The target is a HIT family protein from Pseudomonadota.

Target sequence: MQIPLQFHVAETTGWLVNHRMKSALPGYLMISSKTDTTDLSDLSEKALGEFGPLLARTQKALKQDLNAQRVYIGRYGHSPGYPIHFHVIPIYDWVEELFWKDGRYRLLENFAEGRGETAADGVELTLFVWREFCERAVPPPVRGPSVSEVIALLREVMRFPAP

Starting nanobody (VHH) sequence, numbered sequentially rather than by an antibody scheme: QVQLVESGGGLVQVGGSLRLSCVVSGSPFDYLPRGWYRQAPGKRREMVADIDIWDKINYAGSVKGRFTISRDNAKKTSYLQMNNVKPEDTGVYYCRLKIGGDYWGQGTQVTVSS

A model of the two together, with the target as the first chain:
Amino acid sequence: MQIPLQFHVAETTGWLVNHRMKSALPGYLMISSKTDTTDLSDLSEKALGEFGPLLARTQKALKQDLNAQRVYIGRYGHSPGYPIHFHVIPIYDWVEELFWKDGRYRLLENFAEGRGETAADGVELTLFVWREFCERAVPPPVRGPSVSEVIALLREVMRFPAP
Amino acid sequence: QVQLVESGGGLVQVGGSLRLSCVVSGSPFDYLPRGWYRQAPGKRREMVADIDIWDKINYAGSVKGRFTISRDNAKKTSYLQMNNVKPEDTGVYYCRLKIGGDYWGQGTQVTVSS
């Protein structure tokens, strides 16, 4: 599937950074291989060498320019015919506040049988973002800039340095 | 090209009020975070208040309950409302913009007199 240009944020020779089309959470990014392969070992040495610096720069922009308190990075899907892609998920303070108001997402308590969970879990926060901002027909209201405004800002701040 | 200009400083009596403004020019973005800092004579520059891109606000303990930060995105302006001012609030007040870079205004003097 081609990603519409309006969602493109940055790119390298081997990778595209785009805003996730199905996310109402501004700054939810995808980093996708331009090579149509599903196995990391099939990526070129150039693409592999680009990934670490690109990921670090992407996280930095989310933390420094969008003030994300946490950034979760994950690879989950591997449907046939889809390129390798990574989720880069910003958690803003206001997102975590909403998470704590909704006890349905304390899923890991069911496995611990104990008490003492005082910090958010990355898996639970990821599920919260997916359900509330990506899958829900009416997502929570976003305070601040829109998705399109965040894309424009990220394009500006994610300029790659000269060689 | 990004420039910050503070205004509204001056002389104010103990217990009085003053409103500072900081206007940003040279940025196309409306949702601009802002920090207010101050530097008293003989002291280091310190954070007073900030408001991030998502409207999260933080205050220094010494001003909490007395100062209020706000912004008007359409005017690219941040305000610092200073109420019940004290002699220790005297200093040069700077605004700061940290997005895509780290930008400071030239400062505006606030002097609290009895």

All structures and binding outcomes described here are computational predictions, and none has been measured.

## Round 1: F29Y and D52S

The substitutions F29Y in CDR1 and D52S in CDR2 are together predicted to bind worse than the starting design. Like the phenylalanine it replaces, Tyr29 rests against Ala152, Leu153 and Glu156 on a target helix. The larger change is at position 52, where aspartate packs against the target's Asn67 and hydrogen-bonds to it, whereas the shorter serine only grazes it. The binder's Lys56 also stops packing against the target's Asp93. The missing hydrogen bond is a plausible cause, although the two substitutions cannot be separated.

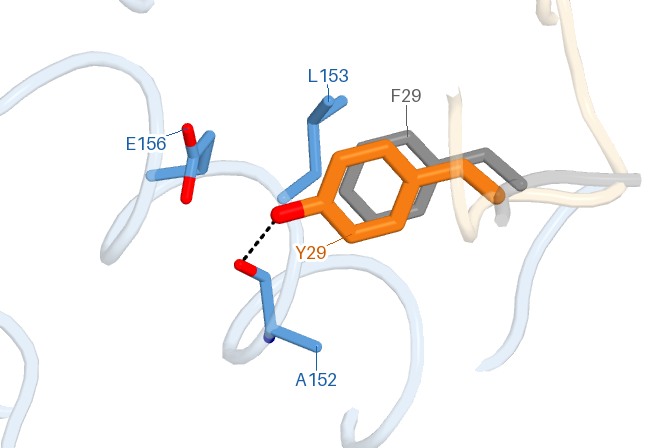
F29Y beside target Ala152, Leu153 and Glu156, with the old side chain in gray, the new one in orange and target residues in blue. These views use one predicted model apiece and draw its polar contacts as dashes; the description keeps to bonds found in a majority of the models.

## Round 2: D52L

D52L alone is computed to be unfavorable. Leucine resembles aspartate in size and branching, but its side chain cannot hydrogen-bond, and it makes only marginal contact with the target's Asn67. The binder's Tyr31 and Lys56 also lose their packing against Glu149 and Asp93, respectively. In this design, Asp52 appears to help seat the surrounding loops.

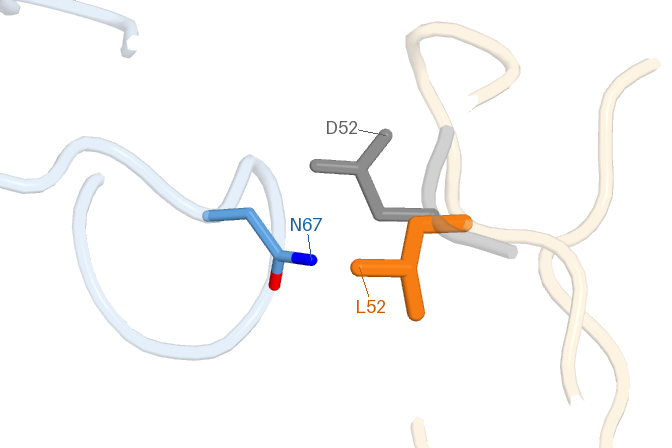
D52L beside target Asn67.

## Round 3: I99E

The predicted effect of I99E, in CDR3, is strongly negative. Ile99 lies against the target's Asp65 and Leu153, and with glutamate in its place no reliable binding arrangement emerges. A carboxylate here would probably be repelled by Asp65 while offering little to the nonpolar Leu153.

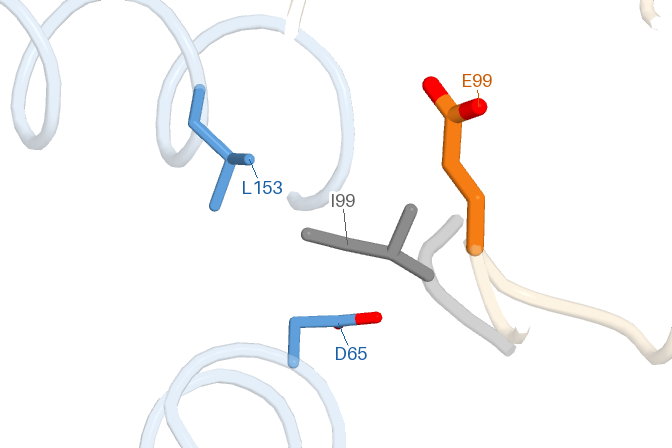
I99E laid onto the earlier design's pose, with target Asp65 and Leu153.

## Round 4: W54A

With W54A in CDR2, the nanobody is predicted to bind far worse. Trp54 nestles among the target's Pro26, Tyr92, Trp94, Val142, Gly144 and Pro145, and hydrogen-bonds to the backbone of Leu66. The alanine variant cannot be placed on the target with confidence. A methyl group supplies neither the broad surface nor the NH donor of an indole, which suggests that the tryptophan anchors the complex.

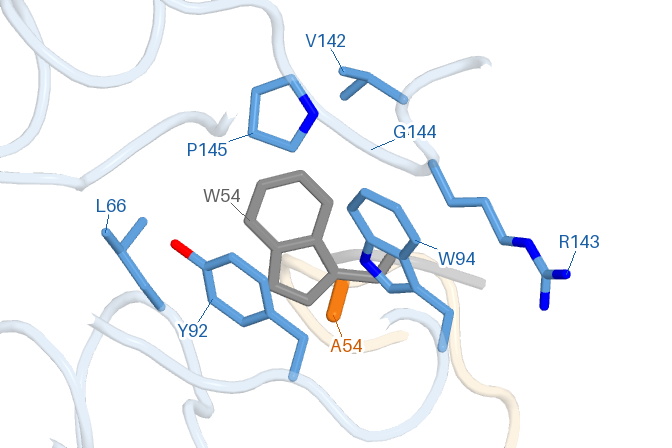
W54A with target Leu66, Tyr92, Trp94 and Val142 to Pro145.

## Round 5: D52H and W54F

The pair D52H and W54F is far inferior by the score, and the modelled complex is too uncertain for contacts to be assigned. Phenylalanine is aromatic, but it is smaller than tryptophan and cannot donate the hydrogen bond to the target's Leu66. Histidine meanwhile puts a ring where aspartate meets the target's Asn67. Either substitution, or both, could be responsible.

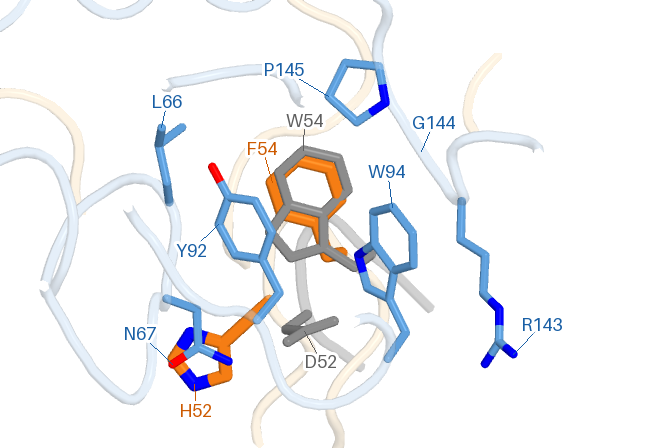
W54F and D52H with target residues including Leu66, Asn67, Tyr92, Trp94 and Pro145.

## Round 6: F29L

F29L leaves predicted binding essentially unchanged, so the starting design remains the running best. Leucine covers the same target residues as phenylalanine: Ala152, Leu153 and Glu156. The binder's Trp54 loses its packing against Gly144, and Lys56 against Asp93, at no evident net cost. This patch of helix seems to accept a nonpolar side chain whether or not it has a ring.

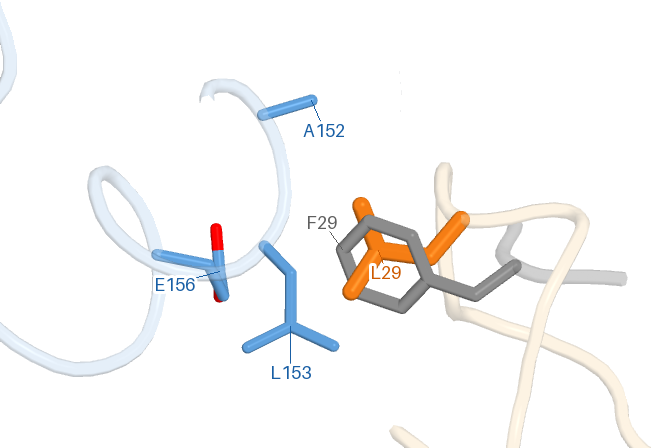
F29L against target Ala152, Leu153 and Glu156.

## Round 7: D52P

D52P is predicted to weaken binding. Proline gives up the aspartate's hydrogen bond and scarcely reaches the target's Asn67, although the binder's Ile53 now packs against that residue. The binder's Lys56 loses both its packing and its salt bridge with the target's Asp93. Besides removing a polar partner for Asn67, proline may constrain the CDR2 backbone unfavorably.

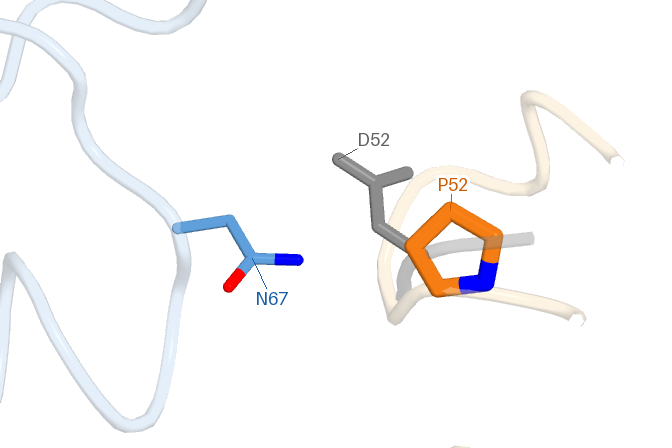
D52P beside target Asn67.

## Round 8: I99L

I99L is computed to be favorable and becomes the running best. Where isoleucine packs against the target's Asp65 and Leu153, leucine only brushes these residues, along with Glu156 and Val157, so its own contacts do not explain the gain. New packing appears elsewhere, between the binder's Leu32 and the target's Leu153, and between the binder's Lys98 and the target's Gln64. Moving the side-chain branch away from the backbone may let CDR1 and CDR3 settle more closely onto the target.

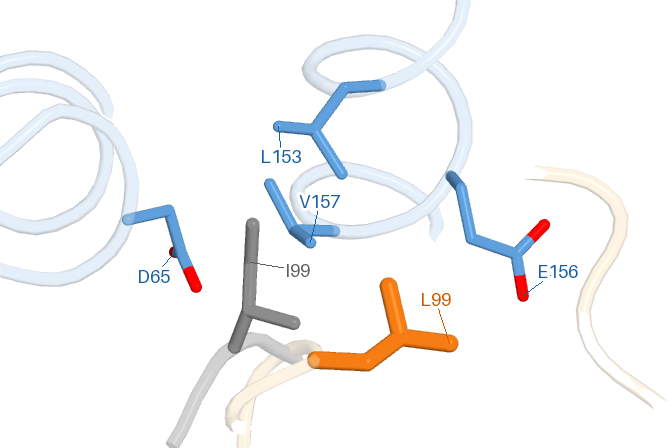
I99L with target Asp65, Leu153, Glu156 and Val157.

## Round 9: Y31S

Made on the I99L design, Y31S in CDR1 has a negative predicted effect. Here Tyr31 lies across the target's Pro145, Glu149 and Leu153 and hydrogen-bonds to the backbone of Glu149, whereas serine reaches only Pro145. The binder's Lys98 trades its packing on Gln64 for a hydrogen bond to that residue's backbone, while Trp54 and Lys56 lose packing against Gly144 and Asp93. Serine is probably too small to bridge the target's loop and the adjoining helix.

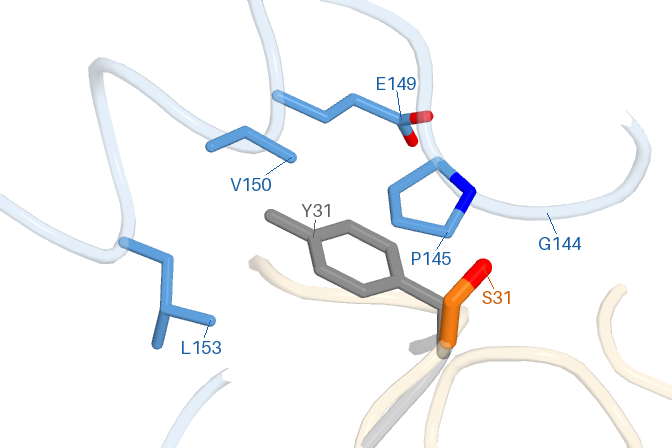
Y31S with target Gly144, Pro145, Glu149, Val150 and Leu153.

## Round 10: W54S

W54S is computed to be highly unfavorable. The tryptophan's extensive packing and its hydrogen bond to Leu66 give way to glancing contacts with the target's Trp94, Arg143 and Gly144. The binder's Lys56 also parts from Asp93, losing its salt bridge. In CDR3, Lys98 gains a hydrogen bond to the backbone of Gln64 and Leu99 packs against Glu156, but these do not compensate. As with alanine, a small side chain presumably leaves the pocket unfilled.

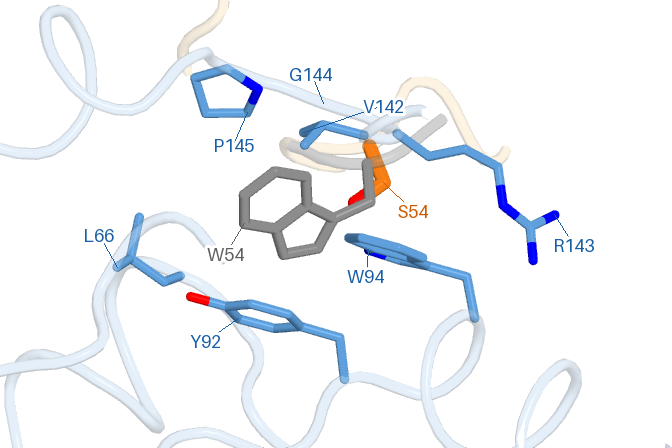
W54S with target Leu66, Tyr92, Trp94 and Val142 to Pro145.

## Round 11: W54E

The W54E variant is predicted to bind much worse than the running best, and it yields no dependable model of the complex. Glutamate lacks the indole's flat surface and cannot donate a hydrogen bond to the target's Leu66 backbone. It would also bring a negative charge into largely nonpolar surroundings, close to the target's Asp93.

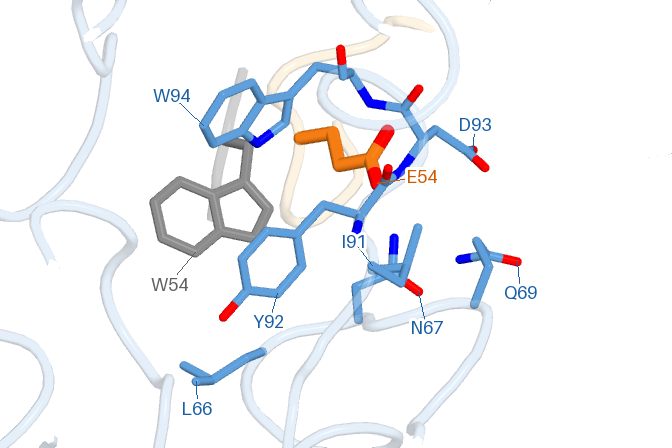
W54E laid onto the earlier design's pose, with target residues including Leu66, Asn67, Tyr92, Asp93 and Trp94.

## Round 12: P33S and K98R

Combining P33S in CDR1 with K98R in CDR3 gives a design that is superior by the score, and both substitutions join I99L in the running best. Lys98 only packs against the target's Gln64, whereas arginine also hydrogen-bonds to it, packs against Asp65 and forms a salt bridge with that aspartate. Ser33 lightly touches Asp65, where proline has no consistent target contact, and the binder's Trp54 loses its packing against Gly144. The guanidinium group, with its reach and multiple donors, suits this polar, acidic site. However, replacing proline may also relax CDR1, so neither substitution can be credited alone.

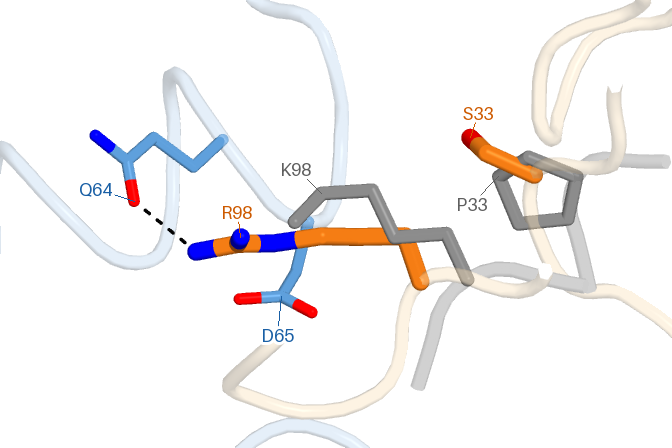
K98R and P33S beside target Gln64 and Asp65.

## Round 13: D52L

In the new background, the predicted effect of D52L is roughly neutral, and Asp52 is retained. Leucine again forfeits the hydrogen bond to the target's Asn67, but this time it packs against that residue, and the binder's Ser33 supplies a hydrogen bond instead. The binder's Tyr31 leaves Gly144, gaining packing on Leu153 and a hydrogen bond to the backbone of Glu149. The contrast with round 2 suggests that Asn67 benefits from a polar partner, which serine at position 33 can provide and proline cannot.

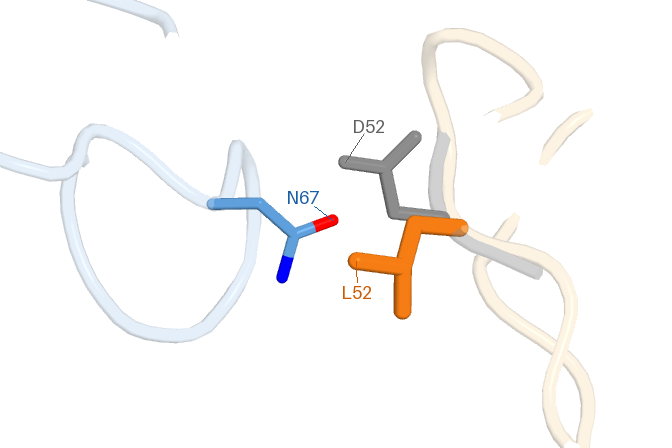
D52L beside target Asn67.

## Round 14: Y31H and D52E

Y31H together with D52E is predicted to bind worse. His31 keeps the tyrosine's packing against the target's Gly144 and Pro145 and adds a hydrogen bond to Glu149. Glu52 preserves the aspartate's charge and packs against the target's Asn67, as Ile53 now does too, but the hydrogen bond is lost and Ser33 does not replace it. The cost could come from that loss or from the smaller, more polar ring at position 31.

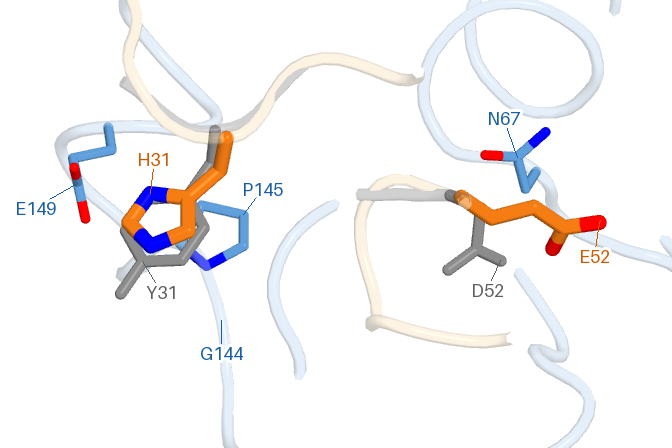
Y31H and D52E with target Asn67, Gly144, Pro145 and Glu149.

## Round 15: I53M

I53M, in CDR2, is computed to make little difference and is not carried forward. Methionine packs against the target's Leu66 and Pro145 just as isoleucine does, and the binder's Trp54 regains contact with Gly144. This nonpolar site appears to accommodate a branched or a flexible side chain about equally well.

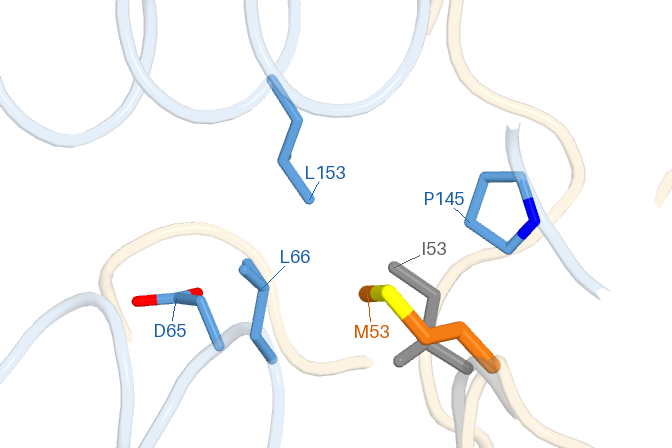
I53M with target Asp65, Leu66, Pro145 and Leu153.

## Round 16: G100I

The CDR3 substitution G100I has a large negative predicted effect. Isoleucine keeps the glycine's backbone hydrogen bond to the target's Asp65 and adds packing against Glu156 and Val157, while the binder's Ser33 gains a hydrogen bond to Asn67. However, the binder's Leu32 loses Leu153, and Arg98 loses both its packing and its hydrogen bond with Gln64. A bulky, β-branched residue may distort a loop that relies on glycine's flexibility, displacing contacts more valuable than those it adds.

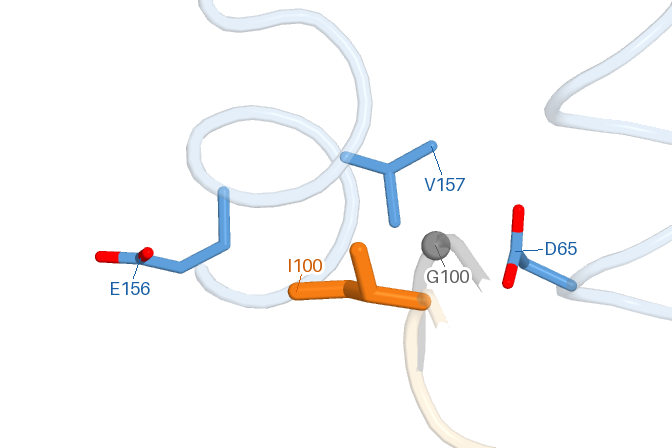
G100I with target Asp65, Glu156 and Val157.

## Round 17: Y31F

Y31F is predicted to bind better and becomes the running best. In the preceding design Tyr31 rests on the target's Gly144 and Pro145, whereas phenylalanine extends from Pro145 to Glu149 and Leu153 on the helix. The binder's Trp54 also recovers its packing against Gly144. Without the hydroxyl, the ring may fit more snugly and be easier to bury. Considered alongside serine and histidine, this suggests that nonpolar ring surface matters more here than hydrogen bonding.

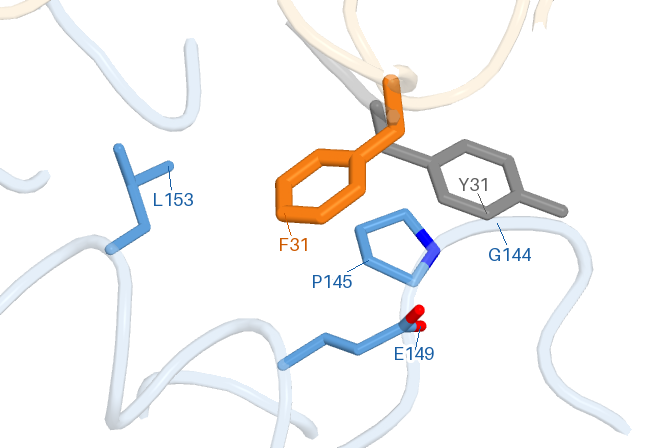
Y31F with target Gly144, Pro145, Glu149 and Leu153.

## Round 18: D52N and R98Y

D52N and R98Y together are about level with the running best by the score, and neither is adopted. Asn52 packs against the target's Asn67 without the aspartate's hydrogen bond, but the binder's Ser33 and the backbone of Ile53 both form hydrogen bonds to that residue. In the running best, Arg98 packs against the target's Gln64 and Asp65 without the polar bonds seen in round 12. Tyrosine keeps this packing and hydrogen-bonds to Gln64. A positive charge at position 98 may therefore be dispensable, although the two substitutions could have offsetting effects.

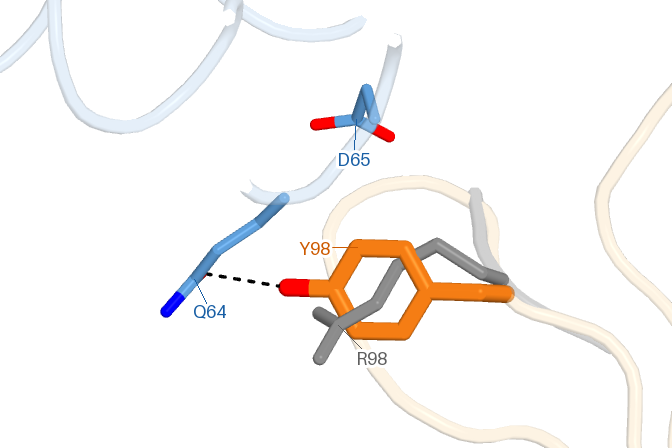
R98Y beside target Gln64 and Asp65.

## The final design

The best design overall is that of round 17, which carries Y31F, P33S, K98R and I99L. It is predicted to bind far better than the starting nanobody, and its interface is modelled with confidence.

Final sequence: QVQLVESGGGLVQVGGSLRLSCVVSGSPFDFLSRGWYRQAPGKRREMVADIDIWDKINYAGSVKGRFTISRDNAKKTSYLQMNNVKPEDTGVYYCRLRLGGDYWGQGTQVTVSS

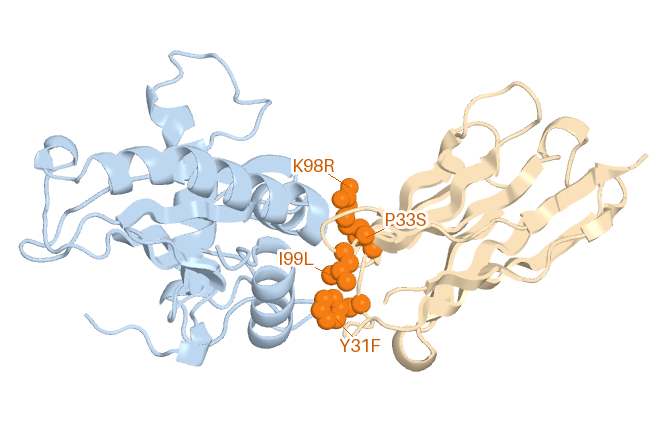
The final complex, with the target in pale blue, the binder in pale orange and the side chains that differ from the start as orange spheres.

## What the target wants from a binder

Above all, the predictions favor tryptophan at binder position 54, filling the pocket around the target's Tyr92, Trp94 and Pro145 and hydrogen-bonding to the backbone of Leu66. They also favor nonpolar cover for the adjacent target surface: phenylalanine at 31 across Pro145, Glu149 and Leu153, Leu32 against Leu153, phenylalanine or leucine at 29, and isoleucine or methionine at 53. Leucine is preferred at 99, apparently for the contacts it allows other residues to make.

On the polar side of the site, the target's Asn67 is best served by a hydrogen-bond partner, either Asp52 or, in some variants, Ser33. Arg98, adopted together with Ser33, lies against the target's Gln64 and Asp65, and tyrosine may also serve there. The backbone of the binder's Gly100 bonds to Asp65, and its Lys56 pairs with the target's Asp93.

The predictions disfavor small or acidic residues at 54, glutamate at 99, a bulky residue such as isoleucine at 100, serine at 31, and changes at 52 that leave Asn67 without a hydrogen bond. The binder's Asp30 remains close to the like-charged Glu149 of the target, a possible repulsion whose effect is untested.